# Redesigning a Minibinder for an Aminopeptidase P Family Protein

The target is a bacterial Aminopeptidase P family protein, possibly one domain of it.

Target sequence: MEDVEDVIVSSGPNAWPNWRNFSDRMIRPGDLVIIDLAALTWNGFKSCVYRTYCVGGKPTDEMQATYDEAHKWLWDSIEATGPGVTTADVASKWPSAKEIWGYEEEDQAAANNWGHGLGLAQYDPPVISRIWSLDHPVAIEPGMTFALETQHGKLHEYGVRLEEMLYVTDTGIELVSTYKSHEIIVID

Starting binder sequence: HNRVIVVEELYNEDGDKMRMIVVLERGEDDDGNPIYVIIIILIHGNKTLTIVIYIDDDGRVSIEIYS

The predicted pose of the binder on its target:
Amino acid sequence: MEDVEDVIVSSGPNAWPNWRNFSDRMIRPGDLVIIDLAALTWNGFKSCVYRTYCVGGKPTDEMQATYDEAHKWLWDSIEATGPGVTTADVASKWPSAKEIWGYEEEDQAAANNWGHGLGLAQYDPPVISRIWSLDHPVAIEPGMTFALETQHGKLHEYGVRLEEMLYVTDTGIELVSTYKSHEIIVID
Amino acid sequence: HNRVIVVEELYNEDGDKMRMIVVLERGEDDDGNPIYVIIIILIHGNKTLTIVIYIDDDGRVSIEIYS
């Protein structure tokens, strides 16, 4: 049985810190647009993939810098992942919610960098987050498959979201996807 | 018309691969206003799944899925 559980399209102010799927908001030239194939299960493949696009204009320098930060956080956490590390080791590569967004505590943040398994449940293990994993580390073991996702934005203006899936091998990790999200994809 | 194509491959636990092709295209409506289409095509063997995301000249989004 082949399912596409949700296709998420969020734009402009609706993209961060809490995304909303497409609505009556009109996409404007130069908006950042986030597309997620959420919980896709098709022909024996499982995926969750966020990509960020800029439609009808070029991203501003600020948007690009915001994207570059989220991209760095994501790839730092990917590079930290391997057999024998913990979910805390991985989550520690993301900045604290106080450092980047000014929240006093992690659980007060409206936005979250995190990782999750690729099952059908929203909180499929392993769960990787600064809110949970720093106090409750779980070993990452060969054979695990999960997504890591990061986000950033400017309140009431725009957001970026990035996600990569990975598989843990006996000696390291393999990326499930061959695209590395180096740039905001622009169609102008 | 501008067009951007991103090709990536996604792997399952058995090492089989699926191709995902994302085509972003700028077109025009009958009045010459820009419109945008994002096409995501998943290909494995003889099966395809196509997701089409339209952004019209008013900025409205609609989504169609074909298999």

Every structure shown here is a computer model, and every outcome is a prediction scored from such models, not a laboratory measurement.

## K17P and V22I

The first candidate carried two mutations in the binder's strand 2, and its parent was the starting design. K17 only grazed the target's F45, and V22 made similarly slight contact with the target's Y53. K17P put a proline into the strand, while V22I added a little greasy bulk.

The candidate came out behind in the prediction, so the parent stayed as it was. The model could not settle on a placement for it, which leaves no new contacts to read. One likely reason is the proline: it has no backbone N-H to give to a neighboring strand. The two mutations were not separated, though.

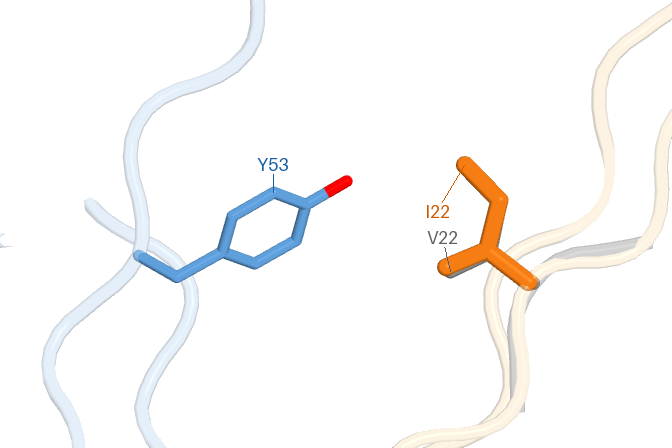
Close-up of V22I near the target's Y53, with the old side chain in gray, the new one in orange and the target in blue. Dashes in these pictures mark polar contacts in a single prediction; the text goes by what most predictions agree on, which may be fewer bonds.

## L10F, V22T, D58K and V61I

Next came four mutations on the same parent. L10, in strand 1, lay against the target's V176 and S177. V22 brushed Y53, and D58, in a loop, brushed the target's M26. V61, in strand 5, sat against the target's F22 and I27.

This candidate finished level with the parent, and the parent was kept. F10 now rested against the target's V49, M165 and S177, giving up V176. I61 kept its two partners and added the target's V9, while T22 and K58 touched no more than before. Leucine and phenylalanine are both greasy, which may be why position 10 took the exchange without much change.

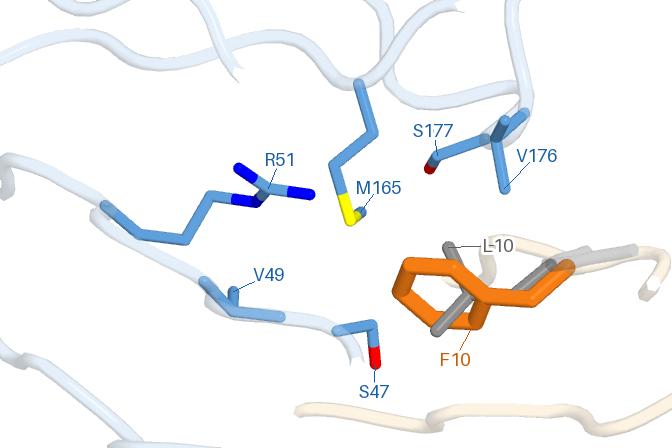
Close-up of L10F, with the target's V49, M165, V176 and S177 among the residues drawn.

## E8S, M18F, R26N and D58M

E8, in strand 1, was a busy residue: it formed a salt bridge with the target's R51, hydrogen-bonded to S177 and lay against Y179. M18, in strand 2, covered the target's W42 and F45. R26, also in strand 2, reached the backbone of the target's D188 with its side chain, and D58 still had only its slight contact with M26. All four were changed together.

The prediction put this candidate behind the parent, which carried on unchanged. Again the model gave no trustworthy placement. Serine has no charge to offer R51, so losing the salt bridge is a plausible part of the story, but four mutations at once cannot be untangled.

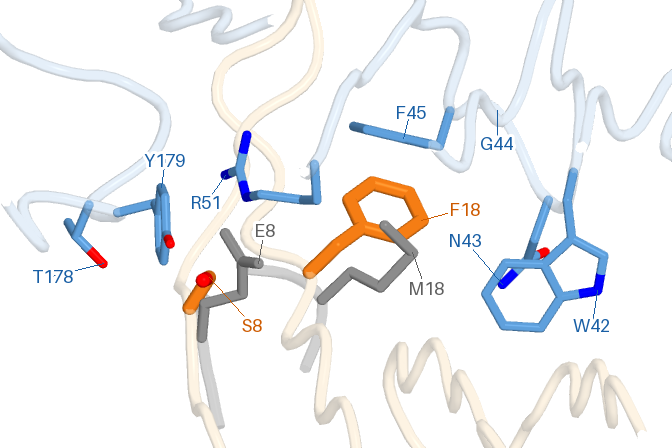
Close-up of M18F and E8S, with the target's W42, F45, R51 and Y179 among the residues drawn.

## V4A, Y11H, D58N and I63D

V4, at the start of strand 1, had light contact with the target's I185, V186 and I187. Y11 paired its backbone with the backbone of the target's V176. D58 grazed M26, and I63, in strand 5, sat against the target's F22. The candidate trimmed V4, swapped one ring for another at Y11, removed a charge at D58 and added one at I63.

It came out behind, and the parent held its place. No dependable pose was found. I63D may have hurt, since it set a charged side chain where a greasy one had faced an aromatic ring. The other three could have contributed too.

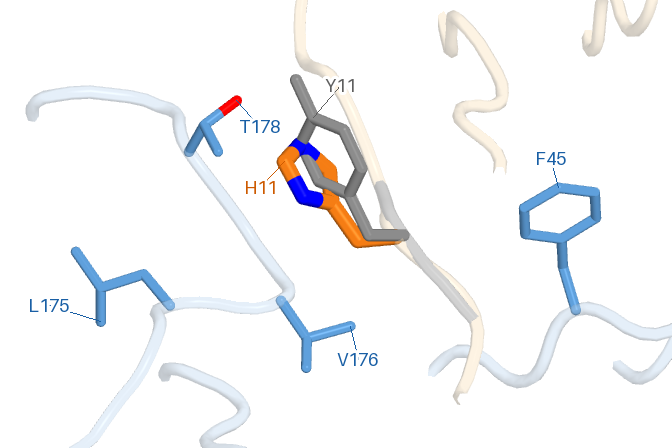
Close-up of Y11H, with the target's F45, L175, V176 and T178 drawn.

## M18W and L42A

Here two neighbors on the target's W42 changed size. M18 covered W42 and F45, while L42, in strand 3, lay against L40 and W42. M18W made the first side chain much larger, and L42A made the second much smaller.

Behind the parent again was the prediction, so neither mutation was carried forward. The model did not commit to a placement. A fair inference is that the two changes in size upset the fit around W42, though the pair does not show which mattered more.

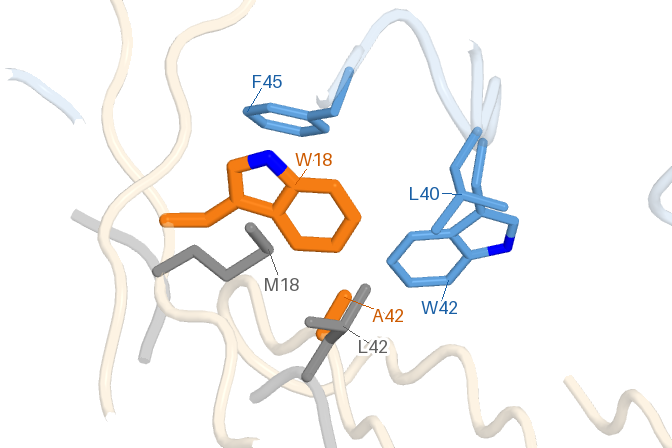
Close-up of M18W and L42A beside the target's L40, W42 and F45.

## E9Q and L42Y

E9, in strand 1, held the target's T178 through its own backbone, pairing with T178's backbone and also bonding to its side chain. L42 still sat against the target's L40 and W42. The candidate exchanged E9 for its uncharged relative and L42 for a larger aromatic residue.

The two designs came out level, and the parent was retained. Y42 kept L40 and W42 and gained a side-chain hydrogen bond to the backbone of the target's A38. Q9, however, lost both bonds to T178 and only skimmed V176 and S177, and E8 lost its bond to S177. Gains at one site may have offset losses at the other.

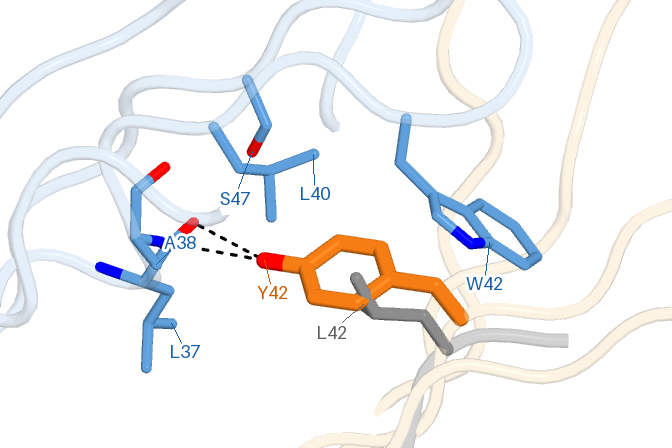
Close-up of L42Y, with the target's L37, A38, L40 and W42 among the residues drawn.

## E13L, I38F, I40M and I51K

E13, in a loop, made slight contact with the target's G143, T145 and Y167. The three isoleucines faced greasy target residues: I38 met I35, I40 met L37, and I51, in strand 4, met V7. One became phenylalanine, one methionine and one lysine, while E13 became leucine.

This candidate fell behind in the prediction, leaving the parent in place. There was no reliable pose to inspect. I51K is a reasonable suspect, because lysine brings a charge to a spot where isoleucine had met a valine, but nothing isolates it from the other three.

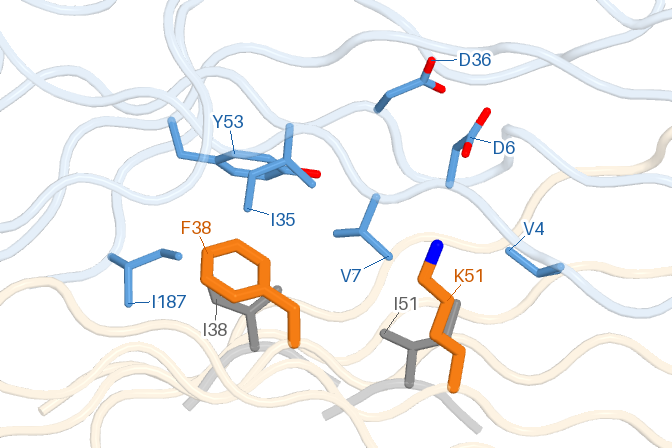
Close-up of I51K and I38F, with the target's V7, I35 and Y53 among the residues drawn.

## E8I and Y11N

Position 8 came up again. E8 still had its salt bridge to the target's R51, its bond to S177 and its contact with Y179. Y11 still paired backbone to backbone with V176. The candidate made E8 greasy and gave Y11 a small polar side chain.

It came out behind, and the parent went on as before. The interface could not be modelled with confidence. Isoleucine, like the earlier serine, cannot pair with the charge on R51, which may explain the result. What Y11N did on its own remained open.

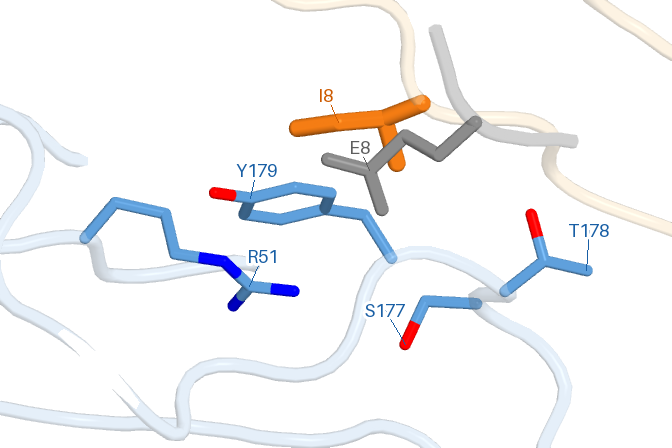
Close-up of E8I beside the target's R51, S177, T178 and Y179.

## Y11N and I40Y

Y11N then returned with a different partner. Y11 had its backbone pairing with the target's V176, and I40, in the middle of strand 3, rested against L37. I40Y replaced that isoleucine with a larger, aromatic side chain carrying a hydroxyl.

This candidate came out far ahead in the prediction and became the new parent, with N11 and Y40 carried forward. Y40 now lay against the target's I35 as well as L37, and it hydrogen-bonded to Y53. N11's side chain bonded to the backbone of V176. Nearby, N12 gained a bond to the backbone of G44, and I51 reached L37. Tyrosine's size and hydroxyl probably suited this mixed patch, although the two mutations were never tested apart.

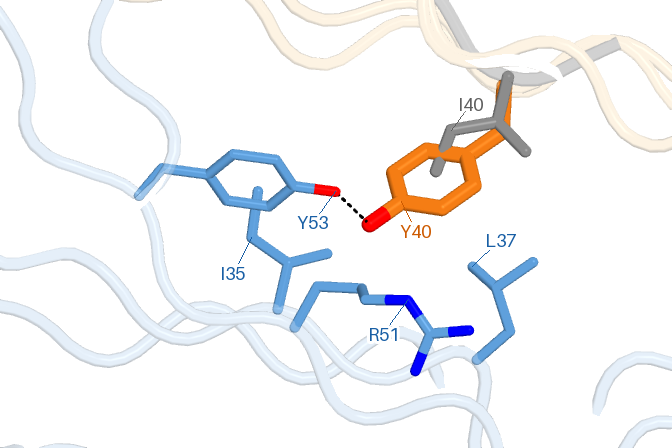
Close-up of I40Y beside the target's I35, L37, R51 and Y53.

## R3S and L24M

On the new parent, R3, near the start of strand 1, lightly touched the target's I187. L24, in strand 2, was buried against Y53, I185 and I187. The candidate shortened R3 to serine and exchanged L24 for the more flexible methionine.

The prediction placed it far behind, so the parent stood. M24 kept all three of its partners, S3 had no lasting contact, and R26 drew away from I187. The binder's I63 even gained contact with F22. These small shifts do not explain so large a drop.

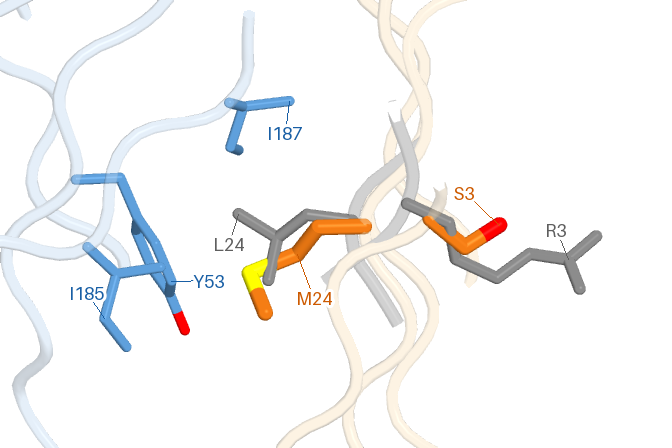
Close-up of L24M and R3S near the target's Y53, I185 and I187.

## E8D and Y36L

E8D kept the acid but shortened its arm. The parent's E8 had the salt bridge to the target's R51, the bond to S177 and the contact with Y179. Y36, in strand 3, covered the target's V55, G56 and I187, and here it became leucine.

This one came out behind, with no change of parent. D8 kept S177 and Y179 and gained side-chain bonds to the backbones of T178 and Y179, yet the salt bridge was gone. L36 held only I187. Elsewhere, Y40 lost I35 and N12 lost its bond to G44, while E9, D16 and R26 each picked up a contact. The shorter aspartate probably could not serve R51 as glutamate had, and the smaller Y36L contact may have added to the loss.

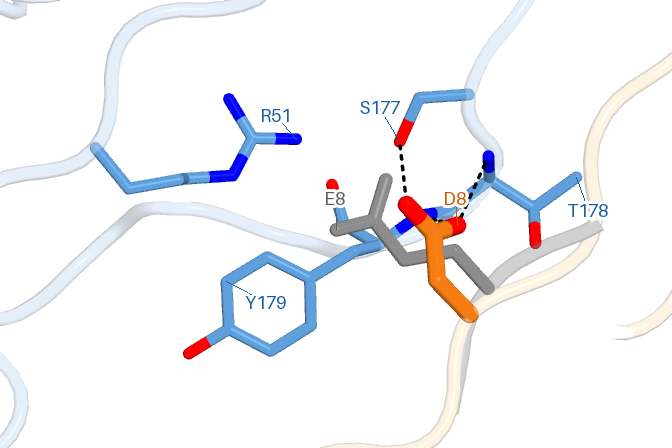
Close-up of E8D beside the target's R51, S177, T178 and Y179.

## E9K and M18K

Two lysines came next. E9 gripped the target's T178 with its backbone, and M18 covered W42 and F45.

The lysine pair came out behind, and the parent was kept. K9 lost both bonds to T178 and lay against F45 and V176 instead. K18 bonded to the backbone of G44 and stayed near F45, but it no longer covered W42. E8, itself unchanged, lost its salt bridge to R51. Trading a greasy side chain for a charged one beside W42 is a likely cost, though E9K may share the blame.

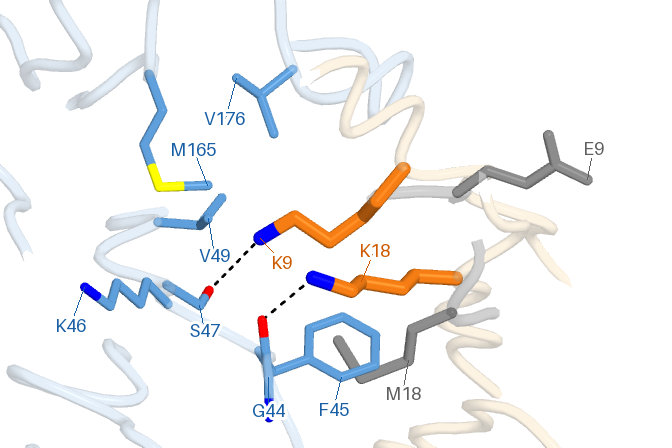
Close-up of E9K and M18K, with the target's G44, F45, V49 and V176 among the residues drawn.

## E13P and S67H

Both mutations here lay in loops. E13 only skimmed the target's T145, and S67, at the binder's very end, had no lasting contact. The candidate placed proline at 13 and histidine at 67.

It came out ahead in the prediction, and the parent now carried P13 and H67 as well as N11 and Y40. P13 settled against the target's F45 and Y167, while H67 hydrogen-bonded to D3. L10 also reached W42, and D16 gained bonds to W42 and N43; N12 lost its bond to G44. Proline's greasy ring plausibly suits two aromatic neighbors, but the share due to each mutation is unknown.

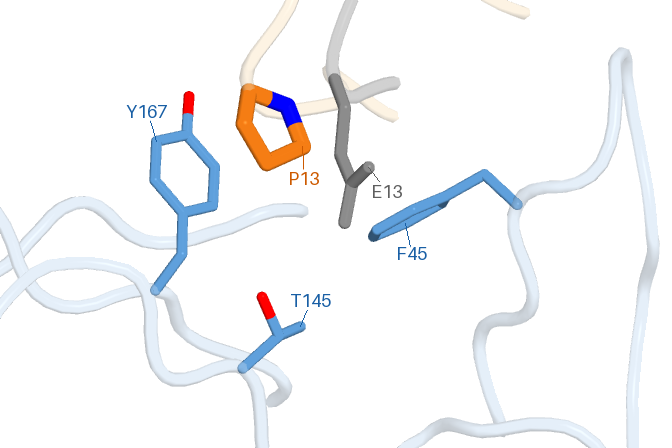
Close-up of E13P beside the target's F45, T145 and Y167.

## M18L, I43E, H44N and D57E

In this parent, M18 lay against the target's L40 and W42. H44, in strand 3, bonded to E2 and also touched W42. I43 and D57 had no lasting contact with the target. The candidate changed all four.

It came out ahead and became the parent, carrying L18, E43, N44 and E57 forward. L18 kept W42 but let go of L40. N44 bonded to both E2 and N43. P13 added T145, and L24 regained I185, while N11 lost its side-chain bond to V176. Asparagine's small polar side chain may suit E2 and N43. The contacts offer no explanation for I43E or D57E, which still touched nothing on the target.

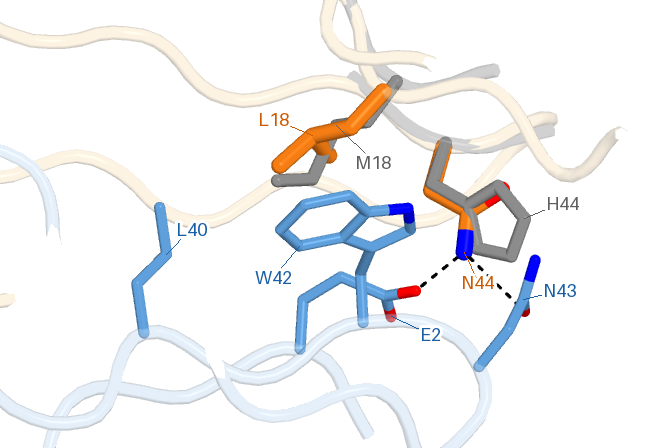
Close-up of H44N and M18L beside the target's E2, L40, W42 and N43.

## V4M, L10K, D58L and G59W

V4 had its light contact with the target's I185, V186 and I187, and D58 grazed M26 and I27. L10 now lay against W42, V176 and S177. G59, in strand 5, paired its backbone with that of I27. The candidate enlarged V4 and G59, made D58 greasy and gave L10 a charge.

It came out far behind, and the parent survived intact. The model found no convincing placement. L10K may have mattered, since it set a charge where leucine had rested against W42, but three other mutations came with it.

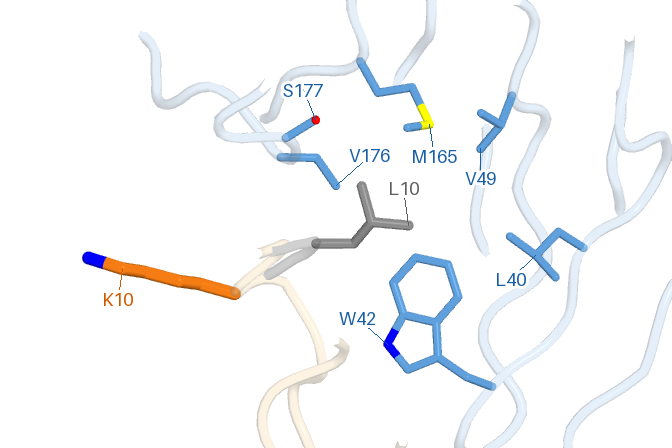
Close-up of L10K laid onto the parent's pose, with the target's W42, V176 and S177 among the residues drawn.

## The best design

The best design overall was the candidate that brought in M18L, I43E, H44N and D57E on top of Y11N, I40Y, E13P and S67H. It came out far ahead of the starting design in the prediction, with a confidently modelled interface.

Final binder sequence: HNRVIVVEELNNPDGDKLRMIVVLERGEDDDGNPIYVIIYILENGNKTLTIVIYIDEDGRVSIEIYH

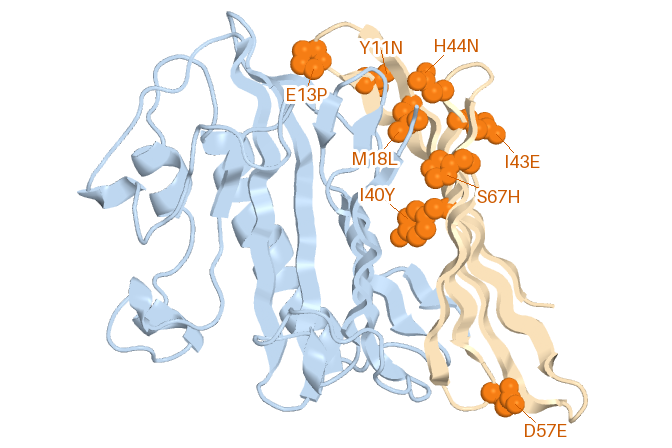
The whole final complex, with the target in pale blue, the binder in pale orange and the side chains that differ from the start as orange spheres.

## What this target wants from a binder

The predictions favored glutamate at position 8, facing the target's R51. Serine, isoleucine and aspartate all came out behind there, though each had company. Beside it, the backbones of positions 9 and 11 paired with T178 and V176, a pattern worth preserving.

Around W42, they favored greasy side chains of moderate size. Position 18 did well with methionine or leucine, while candidates with phenylalanine, tryptophan or lysine there fell behind. Position 10 accepted leucine or phenylalanine, and its lysine appeared only in a candidate that came out far behind. Position 42 accepted leucine or, alongside E9Q, tyrosine.

In mid-interface, tyrosine at 40 looked the most promising, touching I35 and L37 and bonding to Y53. Leucine at 24 and tyrosine at 36 are sensible to keep, because the candidates that changed them lost ground. At the edges, the predictions favored proline at 13 near F45 and Y167, asparagine at 44 near E2 and N43, and histidine at 67 near D3. All of these arrived in combinations, so their separate worth is unproven.

What to avoid, with the same doubt, is proline within strand 2, charge at greasy contacts such as positions 51 and 63, and any exchange that gives up the salt bridge to R51.